Engineer: The target is a YCII-related domain-containing protein from Chitinibacteraceae.

Target sequence: MRYIVRFHDRPDTAALRHEVLAAHLAWLEQHRDQVLVAGSLWPEAAERAEGGLWIVEADSEAAIRDWMQTDPFWTCGLRASVEIFRWRKAFPERNVAV

Starting antibody Fv, numbered sequentially along each chain: VH: EVQLQESGPSLVKPSQTLSLTCSVTGDSVTGGSISWIRKFPGNKLEYMGYILYEGGKEYHPSLKSRISITRDTSKNQHYLQLSSVTTEDTATYYCANVLTGYWGEGTLVTVSA VL: DIVLTQSPATLSVTPGDSVSLSCRASQSIRKNLHWYQQKSHESPRLLIKYATTLESGIPSRFSGSGSGTDFTLSINSVETEDFGMYFCQQRFSDLYTFGGGTKLEIK

Structure prediction before any mutation:
Amino acid sequence: MRYIVRFHDRPDTAALRHEVLAAHLAWLEQHRDQVLVAGSLWPEAAERAEGGLWIVEADSEAAIRDWMQTDPFWTCGLRASVEIFRWRKAFPERNVAV
Amino acid sequence: EVQLQESGPSLVKPSQTLSLTCSVTGDSVTGGSISWIRKFPGNKLEYMGYILYEGGKEYHPSLKSRISITRDTSKNQHYLQLSSVTTEDTATYYCANVLTGYWGEGTLVTVSA
Amino acid sequence: DIVLTQSPATLSVTPGDSVSLSCRASQSIRKNLHWYQQKSHESPRLLIKYATTLESGIPSRFSGSGSGTDFTLSINSVETEDFGMYFCQQRFSDLYTFGGGTKLEIK
């Protein structure tokens, strides 16, 4: 089942994010079968990321909440909150490289 | 293994600019992200700022008007400049690797007339 | 500013004693609290990261606990090599801060 996972980051965390980024990217690679797409969210005028967005394949929201807690971005305290939604394509036959 | 070594003058006069170099040596050249910390007499530690491998910088707000952190990637060197020093800037100055948390040996800088 | 208050300022012990060092934060920093050791004429050495995670190469007699505002570094059976200064540090917000330190000295 496909999900969107949206993270909101705490303010004033640029140095923390930099410190942990390599560990986070390694964690994402280890979980690439679940986290199919991952990216940072930048408000239009922002000079730094303020969150993240994943497209996830998982059995349930509860499963996502369980295994995402080992993500270095979560364990270091960067993320203030998370929202998880089931997600479906409007056009199921379209495949787009992201 | 990555090693860090601070160097520069041990004595600086008030109102001058303190200039220090952090040399990065060892097995890895990926240690391009460096922070600067100082330890005052009496063991108080103060974080001064950082420069990241892609060039991003942030400074402690109390130092922002007087501090500059730069680097020369061809020499694997990072530089600290602190302008308009006073005797209150007397401290042992350290550089540290942002990613590994390893610190250099430190260098004592005395600001005295 | 996130203020870290360490106590006691000095702790005098005999080798073989077990001790606990305290660090309190002025606001919740979740688990983003790190412990360093600094021996005389040496640079600081990271002991514990994220309140509880032992750094590679640090003896297992060191341990960390706590979250939020109240943190503890424990040394089970102090050895002579453990005497020196201990600092806590937070990296929860960009304005990183250190505690004032605890001196561990021989009785």

Analyst: All the structures and outcomes here are computed, and none is measured.

Engineer: What does light-chain R91Y+F92Q do?

Analyst: It is predicted to bind more weakly. In CDR-L3, one position loses a positive charge and its neighbor trades an aromatic ring for an amide. Neither the starting antibody nor this mutant has a reliable pose, so contacts cannot explain the difference.

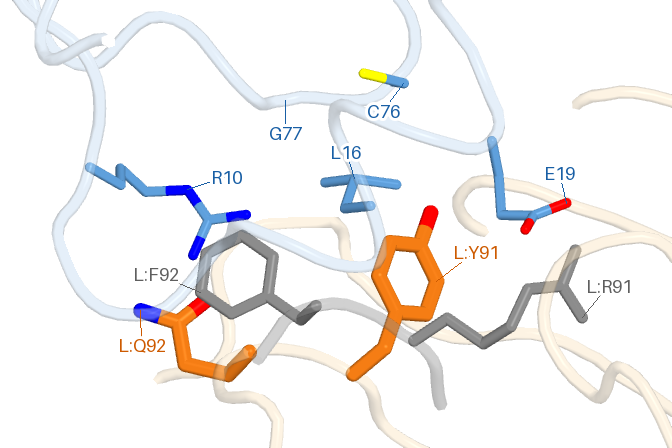
Light-chain R91Y+F92Q, with old side chains gray, new ones orange, and target residues, including Arg10, Leu16 and Glu19, blue. The close-ups each come from a single predicted structure, whose polar contacts are dashed; a bond that most other predictions lack is treated as absent in the text.

Engineer: And light-chain R30S+D94N?

Analyst: Predicted binding is weaker. The pair removes a positive charge from CDR-L1 and a negative one from CDR-L3. The binding mode stays uncertain, and the two effects cannot be separated.

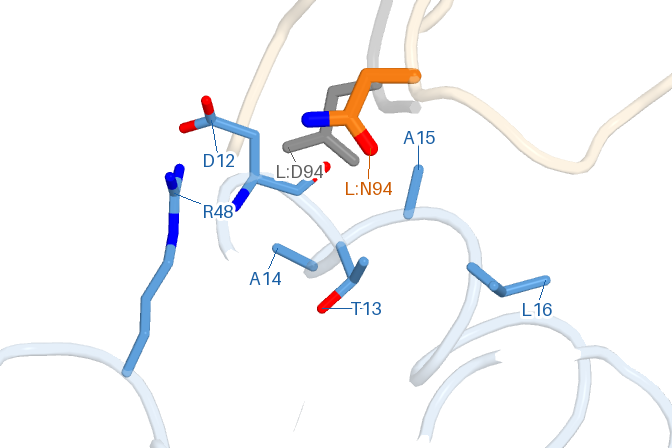
Light-chain D94N with target Asp12 through Leu16 and Arg48.

Engineer: What about light-chain F92Y alone?

Analyst: This is predicted to be neutral. It keeps the ring and adds a hydroxyl, but no dependable pose emerges, and the parent sequence stays as it is.

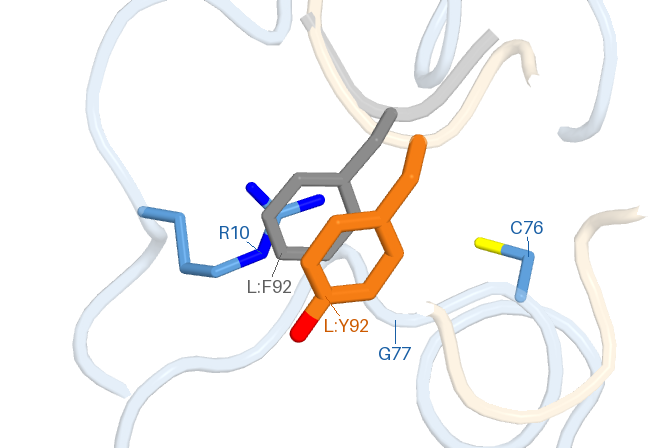
Light-chain F92Y with target Arg10, Cys76 and Gly77.

Engineer: How does light-chain R91Y+D94R fare?

Analyst: Predicted affinity decreases. CDR-L3 loses one arginine and gains another in place of an acid. There are no trustworthy contacts to account for the result.

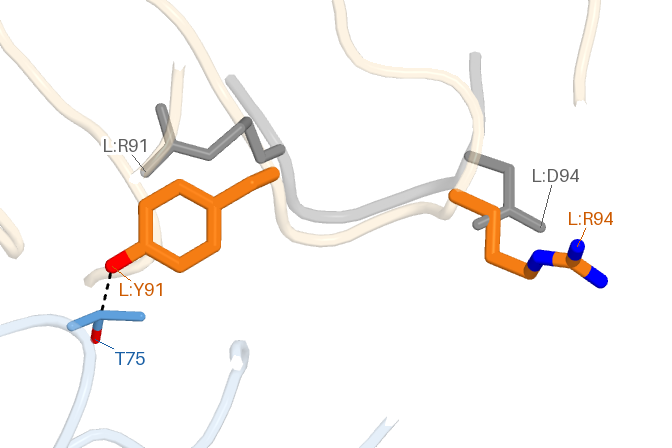
Light-chain R91Y+D94R and target Thr75, with the old binder laid onto the new pose.

Engineer: Next is light-chain N32Y.

Analyst: It is predicted to be deleterious. A small amide in CDR-L1 becomes a bulky aromatic, though with the pose unresolved, a clash would only be a guess.

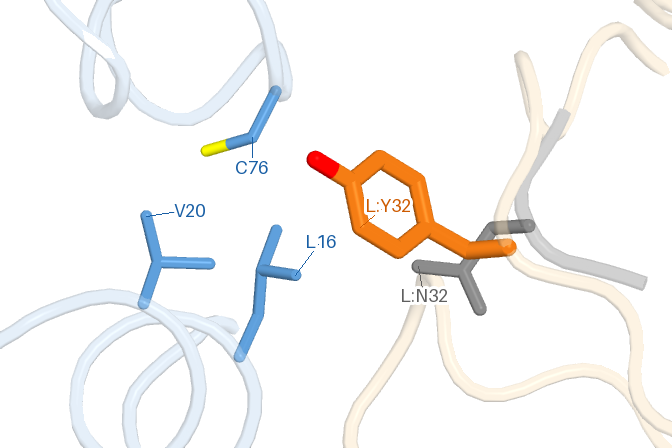
Light-chain N32Y and target Leu16, Val20 and Cys76, with the old binder laid onto the new pose.

Engineer: What happens with light-chain F92M+D94N?

Analyst: The mutant is predicted to bind more weakly. CDR-L3 gives up a ring and a negative charge, and the placement remains too uncertain to say which matters. The parent sequence is still the starting antibody.

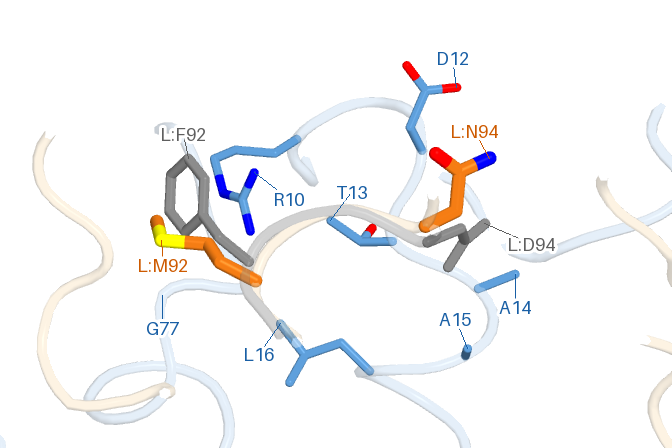
Light-chain F92M+D94N with target Arg10, Asp12 through Leu16, and Gly77.

Engineer: What about heavy-chain G56L?

Analyst: It is predicted to bind more tightly. A credible pose now appears, with Leu56 in CDR-H2 resting against target Arg48. Glycine has no side chain to offer, whereas leucine can cover the nonpolar stem of an arginine, which may help settle the complex. This mutant becomes the parent sequence.

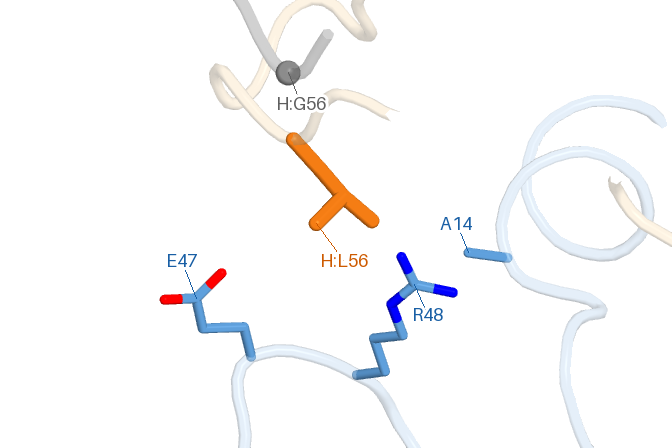
Heavy-chain G56L with target Ala14, Glu47 and Arg48.

Engineer: On that background, what does heavy-chain V98Y + light-chain D94H do?

Analyst: Predicted binding is weaker, and the pose becomes unreliable. In the parent sequence, heavy-chain Val98 in CDR-H3 only grazes target Ala15, His18 and Glu19. Light-chain Asp94 does much more. It lies against target Asp12 and Thr13, makes a backbone-to-backbone hydrogen bond with Asp12, hydrogen-bonds to the backbone of Ala14 and Ala15, and forms a salt bridge with Arg48. Disturbing that network is a plausible cause, although the larger tyrosine could contribute.

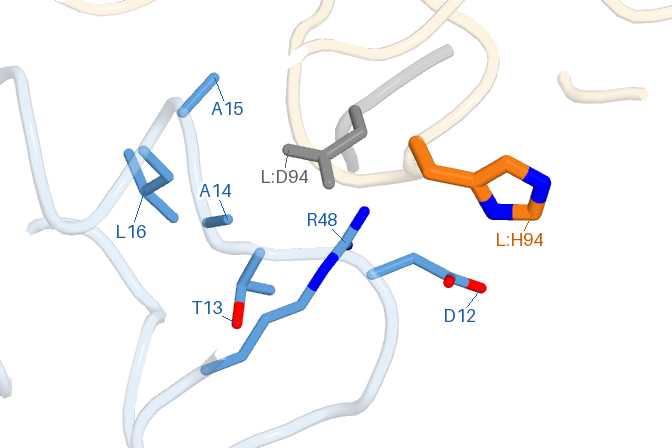
Light-chain D94H laid onto the earlier pose, with target Asp12 through Leu16 and Arg48.

Engineer: And light-chain S93W+D94L?

Analyst: Predicted affinity decreases sharply, leaving no clear binding mode. Light-chain Ser93 merely brushes target Arg10 and Asp12. Leucine cannot reproduce the polar side-chain interactions of Asp94, but tryptophan adds considerable bulk next door, so either mutation could be involved.

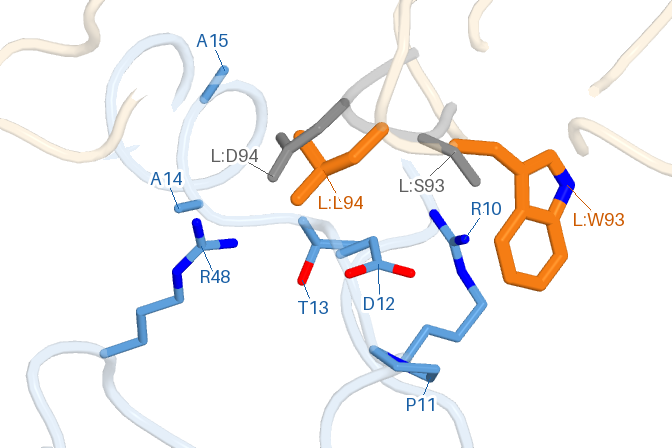
Light-chain S93W+D94L laid onto the earlier pose, with target Arg10 through Ala15 and Arg48.

Engineer: How about heavy-chain S33P + light-chain D94M?

Analyst: The pair is predicted to be strongly deleterious, and the pose is no longer dependable. Heavy-chain Ser33 in CDR-H1 touches target His18 and hydrogen-bonds to it. Proline lacks that hydroxyl, and methionine lacks the carboxylate of light-chain Asp94, so two polar anchors are probably lost together.

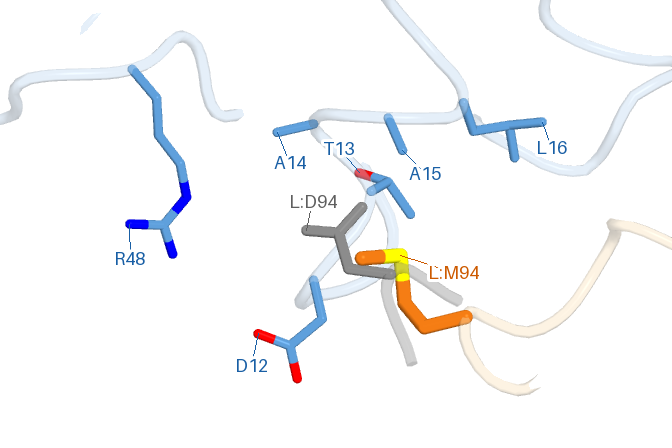
Light-chain D94M with target Asp12 through Leu16 and Arg48.

Engineer: What does light-chain S93H do?

Analyst: Predicted binding is about the same. Histidine reaches farther than serine and turns a glancing contact into a hydrogen bond with target Arg10. That bond may do little more than replace one to water. The mutation is not kept.

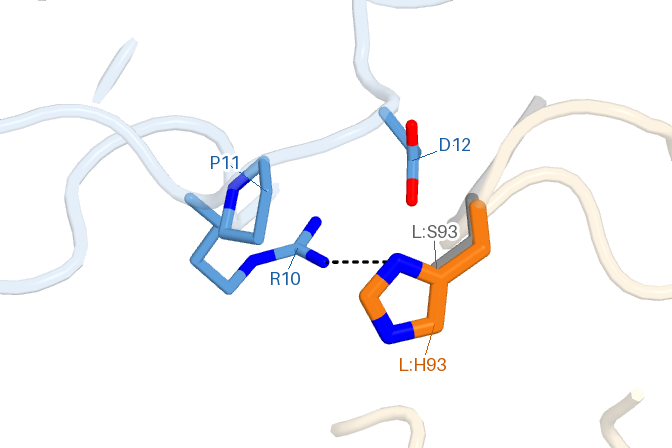
Light-chain S93H with target Arg10, Pro11 and Asp12.

Engineer: And light-chain D94N by itself?

Analyst: It is predicted to bind much more weakly, with no reliable pose. This isolates position 94, and since asparagine is nearly the size of aspartate, charge is the likely issue. Target Ala14 and Ala15 begin a helix, where free backbone NH groups welcome a carboxylate, and Arg48 supplies a positive partner. That reading fits the histidine, leucine and methionine mutants too, all of which lack the negative charge.

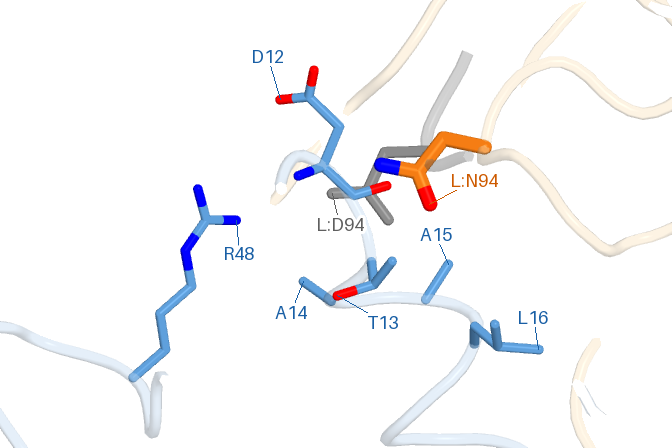
Light-chain D94N with target Asp12 through Leu16 and Arg48.

Engineer: What about heavy-chain L99A?

Analyst: It is predicted to be neutral. Leu99 in CDR-H3 leans on target His18, while alanine only skims His18 and Glu19. Heavy-chain Val98 now packs against His18, perhaps compensating, and light-chain Phe92 loses its contact with target Gly77. The parent sequence keeps leucine.

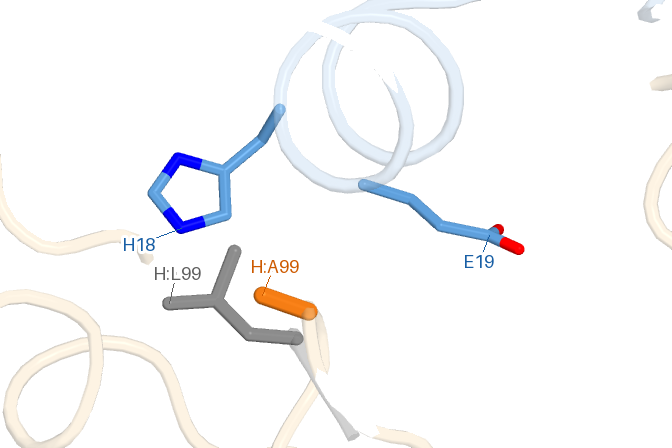
Heavy-chain L99A with target His18 and Glu19.

Engineer: How does heavy-chain Y53H + light-chain R30F come out?

Analyst: Predicted affinity increases greatly. Light-chain Arg30 contacts target Gly77 and hydrogen-bonds to the backbone of Arg79, but it also sits near the like charge of target Arg10. Phenylalanine gives up the hydrogen bond, removes that charge and lies against Cys76 and Gly77. In CDR-H2, heavy-chain Tyr53 packs against target His18, whereas the new histidine hardly reaches it.

Other light-chain contacts shift too. Arg91 gains packing with target Glu19, Phe92 gains packing with Leu16, and Asp94 adds a hydrogen bond to the Thr13 backbone. Light-chain Tyr50 loses contact with target Cys76, and Phe92 loses a backbone hydrogen bond to Arg10. Less repulsion and better nonpolar packing are plausible reasons for the gain, but neither mutation appears alone, so neither can take the credit. Both enter the parent sequence.

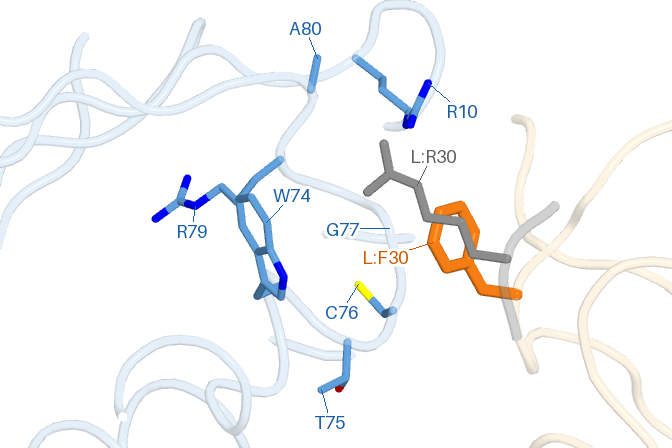
Light-chain R30F with target residues including Arg10, Cys76, Gly77 and Arg79.

Engineer: What does heavy-chain L52T do from there?

Analyst: Predicted affinity is essentially unchanged. Leu52 in CDR-H2 sits against target His18, while threonine makes no consistent contact. Heavy-chain Ser33 and Leu99 also lose their hold on His18. In exchange, heavy-chain Glu54 hydrogen-bonds to His18 and light-chain Tyr50 packs against target Glu19, which may offset the losses. The mutation is not carried forward.

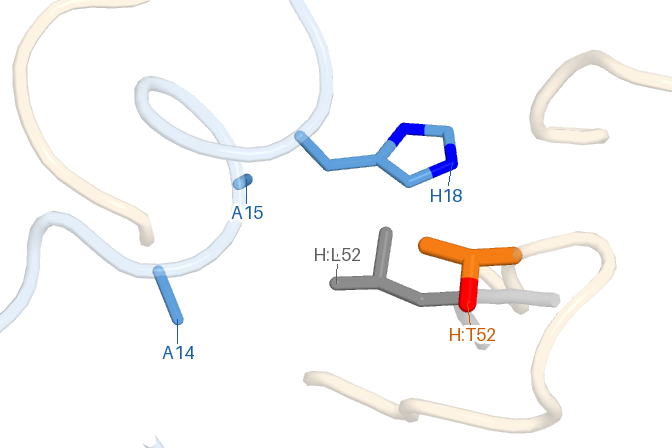
Heavy-chain L52T with target Ala14, Ala15 and His18.

Engineer: And light-chain Y96M?

Analyst: This is predicted to be neutral. Tyr96 in CDR-L3 rests on target Ala15 and hydrogen-bonds to Glu19, while methionine makes only faint contact with both. The contacts do not explain why that loss costs so little. Tyrosine stays.

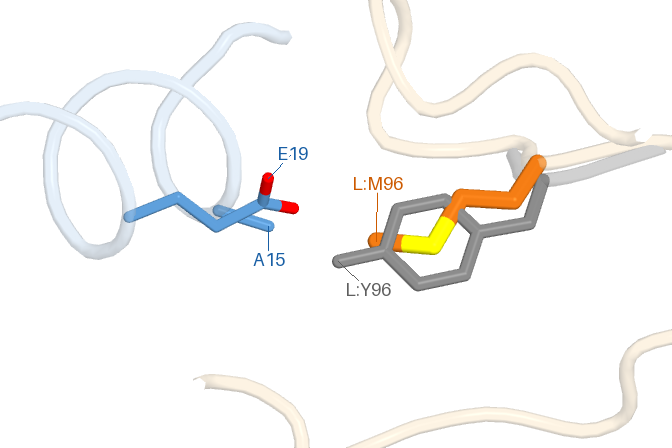
Light-chain Y96M with target Ala15 and Glu19.

Engineer: Which sequence is best overall?

Analyst: The one carrying heavy-chain Y53H+G56L and light-chain R30F. It is predicted to bind much more tightly than the starting antibody, with moderate confidence in the interface.

Final sequence: VH: EVQLQESGPSLVKPSQTLSLTCSVTGDSVTGGSISWIRKFPGNKLEYMGYILHEGLKEYHPSLKSRISITRDTSKNQHYLQLSSVTTEDTATYYCANVLTGYWGEGTLVTVSA VL: DIVLTQSPATLSVTPGDSVSLSCRASQSIFKNLHWYQQKSHESPRLLIKYATTLESGIPSRFSGSGSGTDFTLSINSVETEDFGMYFCQQRFSDLYTFGGGTKLEIK

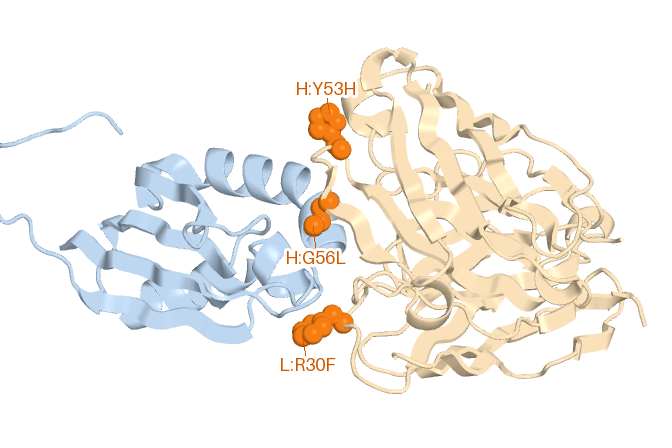
The final complex, with the target pale blue, the binder pale orange, and side chains that differ from the start as orange spheres.

Engineer: What does this target want from a binder?

Analyst: Most clearly, the predictions favor aspartate at light-chain 94, engaging the target backbone from Asp12 to Ala15 and pairing with Arg48, despite the like charge of Asp12 nearby. Target Arg48 also takes nonpolar packing from heavy-chain Leu56 and a salt bridge from heavy-chain Glu58.

Along the target helix, Ala15 meets heavy-chain Tyr50 and light-chain Tyr96, and His18 meets heavy-chain Ser33, Leu52 and Leu99. Glu19 takes a salt bridge from light-chain Arg91 and hydrogen bonds from light-chain Tyr50 and Tyr96. Heavy-chain 52 and 99 and light-chain 93 and 96 each tolerate the substitution tried, without predicted gain.

Around target Leu16, Cys76 and Gly77, the favored design uses aromatic rings at light-chain 30 and 92, with light-chain Asn32 hydrogen-bonding to the Cys76 backbone. The predictions argue against tyrosine at light-chain 32, more tentatively against a positive charge near target Arg10, and most firmly against losing the carboxylate at light-chain 94.